Designing a nanobody against the domain amino terminal to a Pasteurellaceae FKBP-type peptidyl-prolyl isomerase

Target: MKKLMKPIFVCLTLAVLTACSSKSSWTRLNDSEVDQKSYAIAYGATAQTYADRVNESYDIDSFMNGVDDWYNKKVNLPVEQIRAMILNRLMDHNIYAYYSGVLYAADLQGNFNHLDPSCWDLVQTPSMTQGIHDAMLDIQKNKVRGDEYIKNGVEQILHLCVKTMVEDEHKQEVNSKAKGKKSAKAAQKQKSAK

Starting nanobody, numbered sequentially: QVQLQESGGGLVQPGGSLRLSCAASGFTFLIPSMRWYRQAPGEEREFVAFIIVYSDRINYADSVKGRFTISRDNGKNTLYLQMNSLKPEDTAVYFCVAKPFMGPPSWGQGTQVTVSS

Co-folded model of the target and the binder:
């Protein structure tokens, strides 16, 4: 890794204070502002994805800038183009971390649609960003949480999301009885094998 | 990340019963669905049953409806398959499958069920 020359003049004014602060662009919420279900599912999903990648050396600030940019809709490149770019081994370590964060944020969002298209509307992205960050740090420290706060938040979002899905199938069941269709076959079609 | 361990298989006579268990370990808090598959020698894997976690939604293959019951222990991350009225055609290796929220499905090693006179 190449050491970068620091911009020495950057510490002279208010702009200097910004330059001397955290590299991350996202803003940590105080505890009373955190949406537990959003935080917990993001924390759990991040641990589920990255816990087996012991000694991963992502620059977490760069990774989180990618996550934050994706959720704030600042990423204009198509995801498939970003995926192709990641395969380029000449990419700078920090740029690789940034785009890895973008891809992860997009993938996490996409997995809500696998449960139900409306599931993403149940979460708050600032709280998700914080959960991702804390999970990445805890993974690097080999201290991944499984406490009651995380468990309860995950249960909360899964219960809300599946409830919506059940209600939609109830409507289909009523219509199927009127037309002779069975909801069991519809439910079986909605569930992919594997 | 998620490890699955099946147990409860064995040899049983036609008409008998077995209860399969699948214990999940590792990061288990975020698994939206779990399933049972089976595979007879020389055949493809066949769907048996699934359950969506935190929901009433359960589904069975037609060949096992009314005979098999899938359930889950809410507190222990354990999936069960109660198999009643067993037939020789139920002879197979039974696999537990978890679909985590992130990443590909995880499969257990399988447990052998043999239904023979």
């Amino acid at each position: 890794m190449k050491k970068l020359m620091k911009p020495i003049f950057v510490c002279l004014t208010l702009a200097v204070l910004t330059a001397c602060s955290s590299k991350s662009s996202w803003t940590r919420l105080n505890d009373s502002e955190v949406d537990q279900k959003s935080y917990a599912i993001a924390y759990g999903a991040t641990a589920q994805t990255y816990a087996d990648r012991v000694n991963e050396s992502y620059d977490i600030d760069s990774f989180m800038n990618g996550v934050d940019d994706w959720y704030n809709k600042k990423v204009n490149l198509p995801v498939e183009q970003i995926r192709a770019m990641i395969l380029n081994r000449l990419m700078d370590h920090n740029i690789y971390a940034y785009y890895s964060g973008v891809l992860y944020a997009a993938d996490l969002q996409g997995n809500f649609n696998h449960l139900d298209p409306s599931c993403w509307d149940l979460v708050q992205t600032p709280s998700m960003t914080q959960g991702i960050h804390d999970a990445m740090l805890d993974i690097q420290k080999n201290k991944v949480r499984g406490d009651e706060y995380i468990k309860n938040g995950v249960e909360q979002i899964l219960h809300l999301c599946v409830k919506t899905m059940v209600e939609d199938e109830h409507k289909q069941e009523v219509n199927s009885k009127a037309k002779g269709k069975k909801s069991a076959k519809a439910a079986q079609k909605q569930k992919s094998a594997k | 990340q998620v490890q699955l361990q099946e147990s409860g298989g064995g040899l049983v006579q036609p008409g008998g019963s077995l209860r399969l268990s699948c214990a999940a370990s590792g990061f288990t808090f975020l698994i939206p669905s779990m399933r049972w598959y089976r595979q007879a020698p020389g055949e493809e894997r066949e769907f048996v049953a699934f359950i969506i976690v935190y929901s009433d939604r359960i589904n069975y293959a037609d060949s096992v409806k009314g005979r098999f019951t899938i359930s889950r222990d809410n507190g222990k991350n354990t999936l069960y398959l109660q198999m009643n009225s067993l037939k020789p055609e139920d002879t197979a290796v039974y696999f537990c499958v978890a679909k985590p929220f992130m990443g590909p499905p995880s499969w257990g090693q399988g447990t052998q069920v043999t239904v023979s006179s």

All structures and binding outcomes are computed predictions, with no experiment behind them.

1. L30T + R57I is predicted to bind worse than its parent, the starting design. In CDR1, L30 lies against target I41, G44, A45 and Q48, whereas threonine keeps only G44 and a hydrogen bond to Q48. CDR2 position 57 meets target V166 either way, so the lost nonpolar cover is the likelier cause. The parent stays.

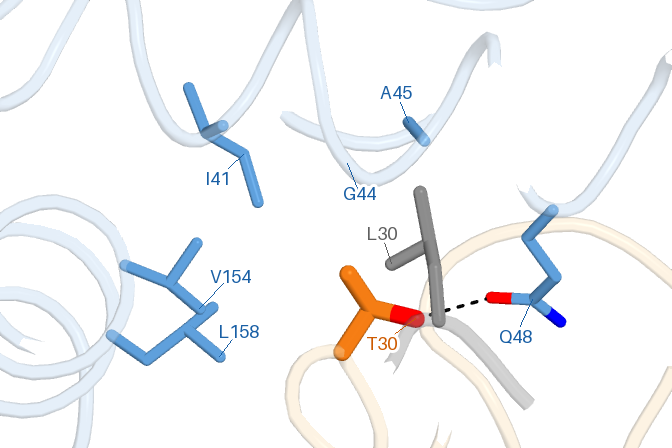
L30T near target I41, G44, A45 and Q48, with the old side chain gray, the new one orange and target residues blue. The close-ups each come from a single predicted structure, whose polar contacts are dashed; the text goes by what most predictions agree on, which may be fewer bonds.

2. With S55G + F101P, predicted affinity falls sharply, and no reliable pose emerges. S55 in CDR2 only grazes target V162, but F101 in CDR3 sits among target I41, A45, L108, N111, F112 and L115. Proline probably cannot fill this largely hydrophobic pocket. Both edits are dropped.

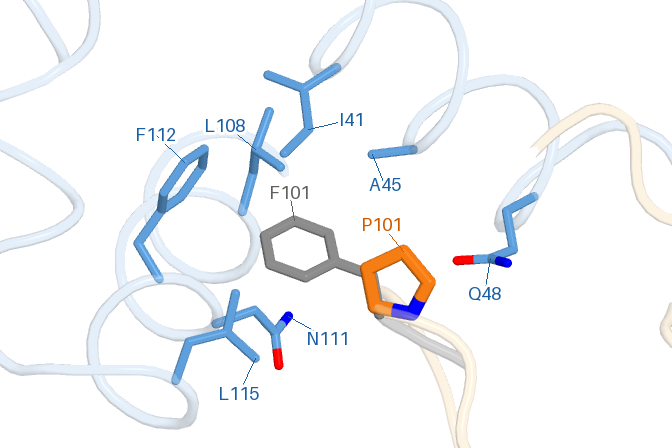
F101P overlaid on the parent's pose, among target I41, L108, F112 and L115.

3. The F29Q + R57F change seems to hurt modelled binding. F29 in CDR1 rests on target K151, while glutamine merely brushes G146, K151 and V154. Position 57 still meets target V166, suggesting that the lost ring at 29 matters more. The parent stays.

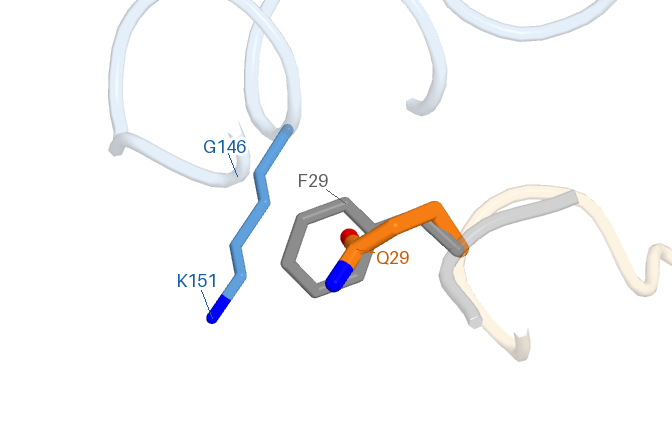
F29Q beside target G146 and K151.

4. According to the model, F29Y + S33Y likely enhances binding. The pose shifts, and Y29 extends its reach from target K151 to I150 and V154. Also in CDR1, Y33 meets target M165, where serine had no steady partner. Both rings cover nonpolar surface, so either could be responsible. This variant becomes the parent.

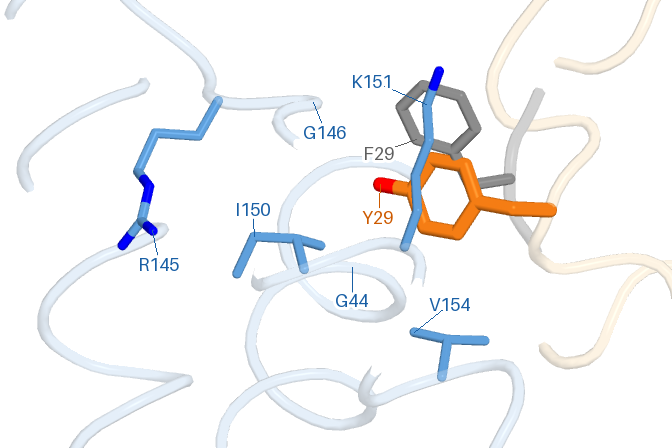
F29Y beside target I150, K151 and V154.

5. Y29T + R57K seems to diminish predicted affinity greatly, leaving the pose uncertain. R57 only skims target V166 and E169, and lysine preserves its charge. The likelier problem is that threonine is too short to span target I150, K151 and V154. The variant is discarded.

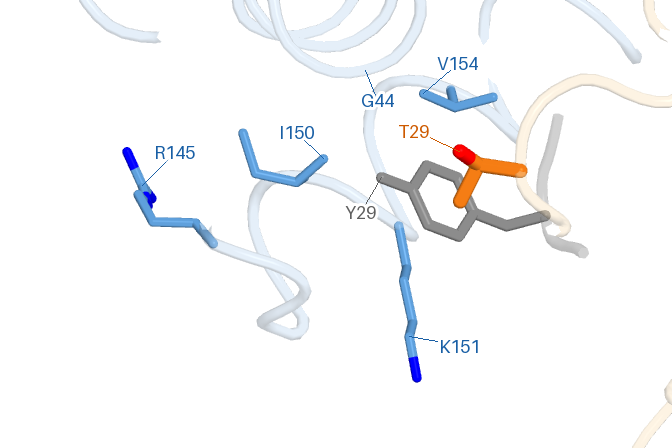
Y29T overlaid on the parent's pose, near target I150, K151 and V154.

6. R35G + F50L roughly ties with the parent in predicted binding. R35 in CDR1 hardly reaches target Q172, and glycine has no steady contact. Neither does either residue at CDR2 position 50, so there seems little to lose in this pose. The parent is retained.

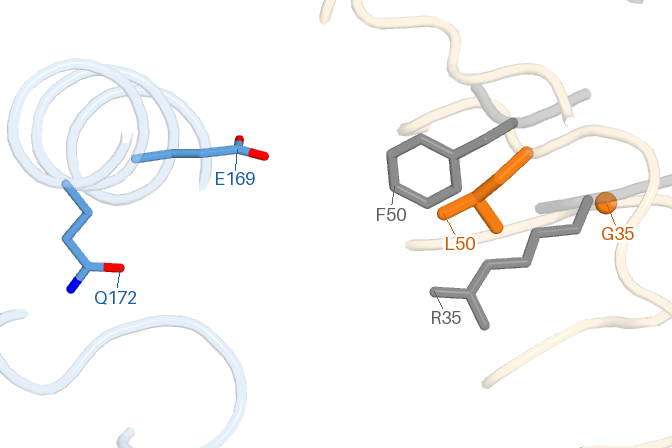
R35G and F50L near target E169 and Q172.

7. For R35Y + F101S, predicted affinity is much worse, with no dependable pose. Position 35 has just tolerated glycine, though a bulky tyrosine may differ. Suspicion falls mainly on the small, polar serine, which would leave the target pocket around L108, F112 and L115 unfilled. Neither edit is kept.

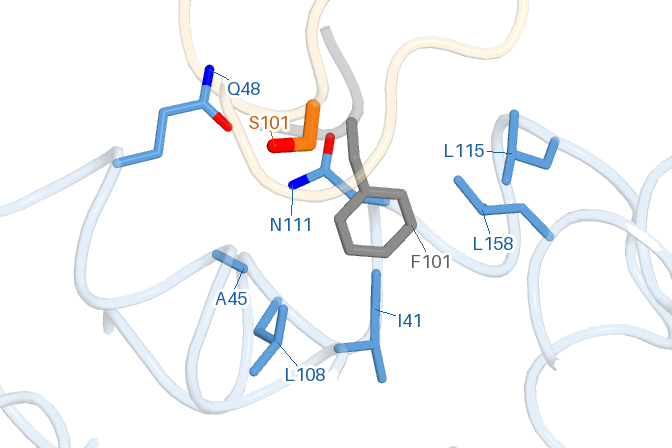
F101S overlaid on the parent's pose, among target I41, L108 and L115.

8. The F27L + L30W change appears to hurt modelled binding badly. In CDR1, L27 keeps target Q48 but loses A47. Tryptophan adds target I41 and A45 to leucine's partners, yet the pose shifts, and binder Y29 leaves target I150 while Y54 leaves L158. The larger ring may be displacing its neighbours. The parent stays.

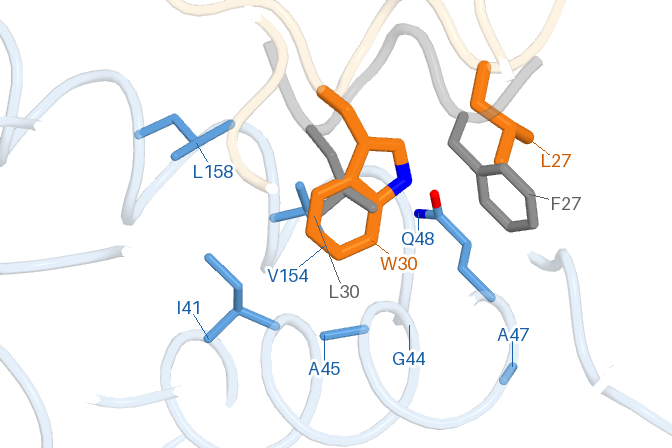
L30W and F27L against target G44, A47, Q48 and V154.

9. The model suggests that R57K + G103A strengthens binding. K57 gives up arginine's faint contacts, and A103 in CDR3 just reaches target Q48, which hardly explains the gain. The pose does shift, bringing binder P32 and Y33 onto target V162. Both edits pass to the new parent, and lysine's tolerance here further implicates Y29T in variant 5.

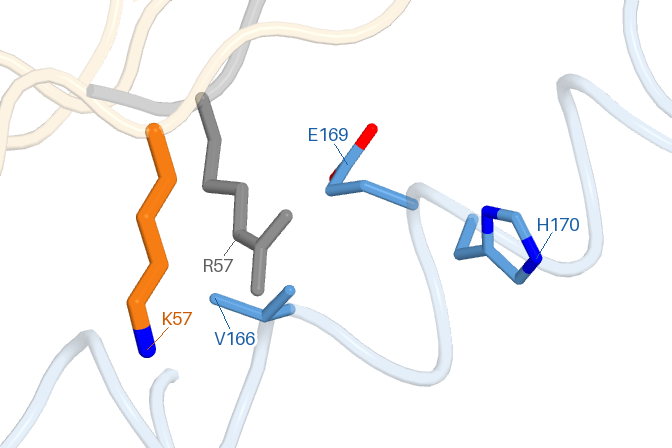
R57K near target V166, E169 and H170.

10. I52T + S106T seems to weaken predicted affinity severely, and the model cannot settle on a pose. S106 in CDR3 has no steady contact, whereas I52 in CDR2 rests on target V162. A smaller, hydroxyl-bearing residue probably suits that valine poorly. The variant is set aside.

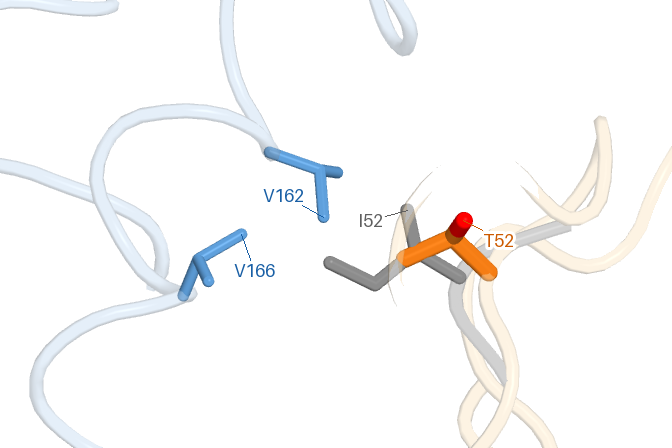
I52T overlaid on the parent's pose, near target V162 and V166.

11. Y29H + N59V against the parent gives the parent a large predicted advantage. Tyrosine covers target G44, I150, K151 and V154, but in the shifted pose histidine only brushes G146 and V154. V59 in CDR2 adds just a faint touch on target H170. A smaller, more polar ring appears insufficient at 29, and the parent stays.

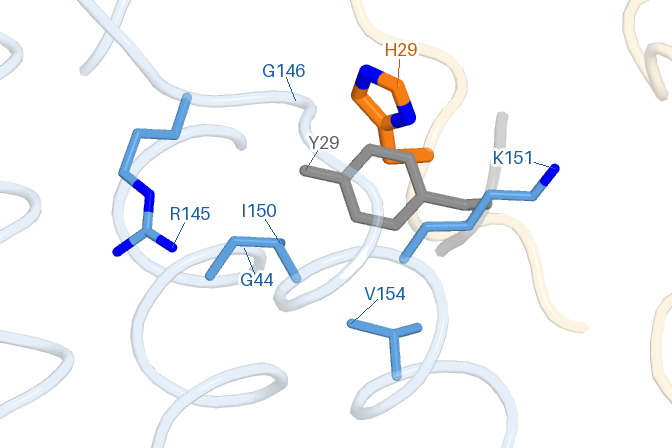
Y29H near target G146, I150, K151 and V154.

12. With Y33V + F101L, computed affinity drops steeply and the pose moves. V33 keeps target M165 but loses V162 and E169. L101 holds target I41, N111 and L115 and makes a backbone hydrogen bond to Q48, but loses A45, L108 and F112. Either lost ring could be to blame, and both edits are dropped.

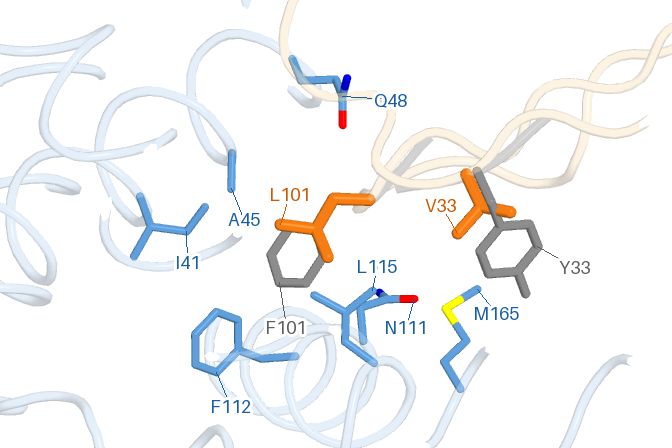
F101L and Y33V with target I41, F112, L115 and M165.

13. The P32I + I58T change seems to help predicted binding. In CDR1, proline touches target V162, whereas isoleucine, in a shifted pose, bridges L115, L158 and M165. Position 58 in CDR2 has no steady contact before or after, so the broader hydrophobic fit at 32 is the likelier explanation. This variant becomes the parent.

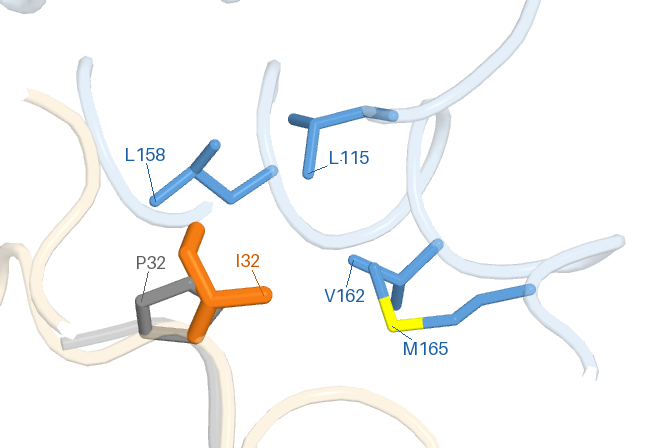
P32I among target L115, L158, V162 and M165.

14. By the model's account, T58Y + P105R likely has little effect on binding. Position 58 remains without a steady partner. R105 in CDR3 forms a salt bridge with target E173, where proline had no lasting contact, but the cost of shedding water may offset it. The parent is retained.

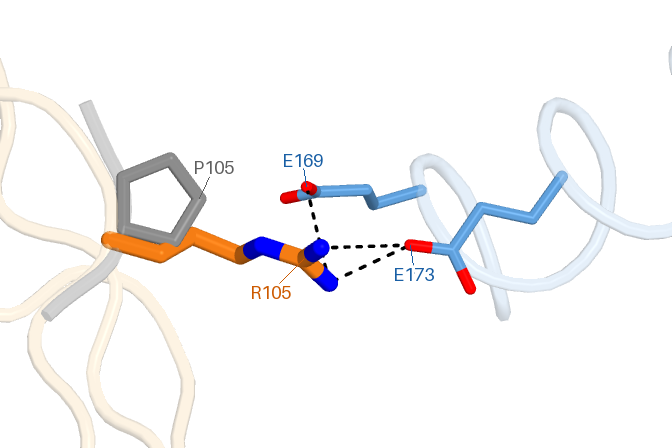
P105R near target E169 and E173.

15. Y29R + F101Y seems to cut predicted affinity drastically, and no trustworthy pose is found. Arginine would put a positive charge beside target K151, while tyrosine would push a hydroxyl into the mostly nonpolar pocket around target L108 and F112. Either could be responsible, and neither is kept.

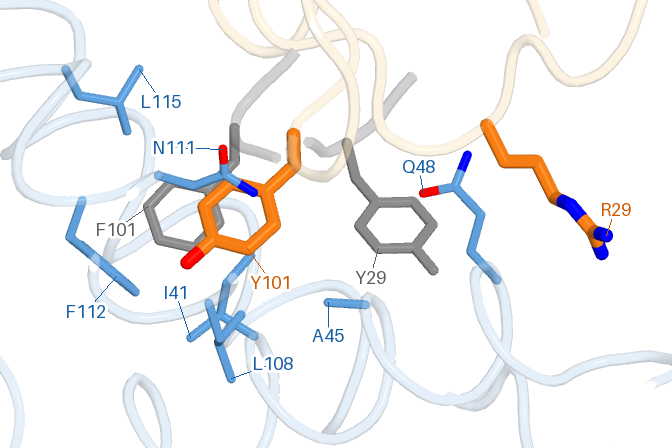
F101Y and Y29R, with target I41, L108, F112 and L115 drawn.

16. Y29F + Y33E is predicted to bind far worse than the parent. F29 preserves the contacts with target I150, K151 and V154, which points toward the other edit. Y33 now only grazes target M165, but glutamate loses even that, and binder I32 leaves target L115 as the pose shifts. A charge may be unwelcome beside this hydrophobic patch. The parent stays.

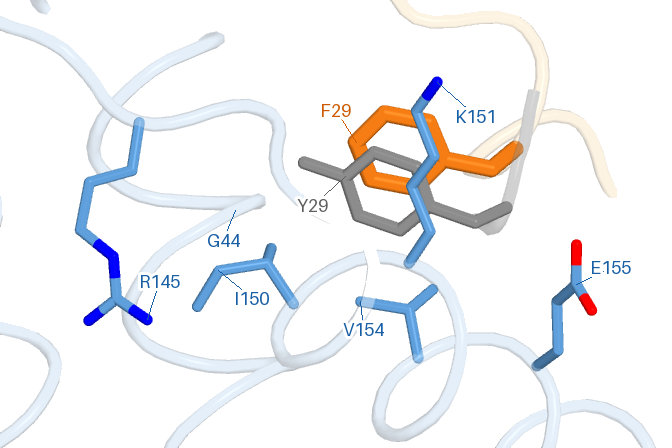
Y29F beside target I150, K151 and V154.

The best design is variant 13, which carries F29Y + P32I + S33Y + R57K + I58T + G103A. It has a confidently modelled interface and is predicted to bind far better than the starting nanobody.

Final sequence: QVQLQESGGGLVQPGGSLRLSCAASGFTYLIIYMRWYRQAPGEEREFVAFIIVYSDKTNYADSVKGRFTISRDNGKNTLYLQMNSLKPEDTAVYFCVAKPFMAPPSWGQGTQVTVSS

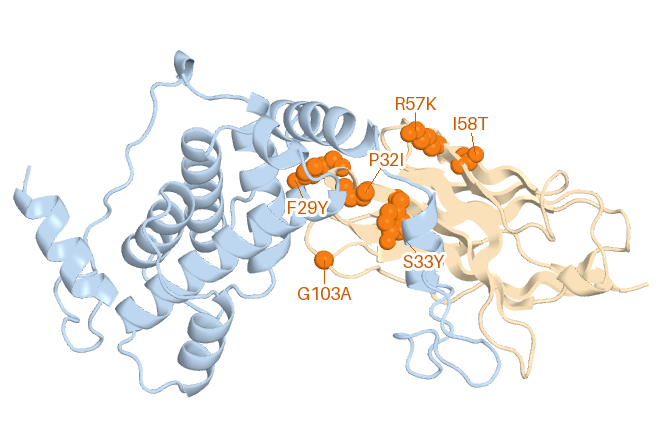
The final complex, with the target pale blue, the binder pale orange and side chains that differ from the start as orange spheres.

The predictions favor a binder that covers this target's helices with well-fitted nonpolar side chains, though paired edits make each position's preference an inference. In CDR3, they favor phenylalanine at 101 in the pocket of target I41, A45, L108, N111, F112 and L115, with binder M102 alongside on target Y104 and L108.

In CDR1, they favor F27 on target A47 and Q48, a six-membered aromatic ring at 29 across target I150, K151 and V154, and a medium-sized leucine at 30. Isoleucine at 32 suits target L115, L158 and M165, with tyrosine next to it at 33. In CDR2, I52 covers target V162 and M165, and Y54, never varied, lies on target E155 and L158.

The predictions argue against proline, serine, leucine or tyrosine at 101, smaller polar or charged residues at 29, threonine or tryptophan at 30, valine or glutamate at 33, and threonine at 52. Binder positions 35, 50, 58 and 105 look more permissive, and an added salt bridge to target E173 brings no evident predicted gain.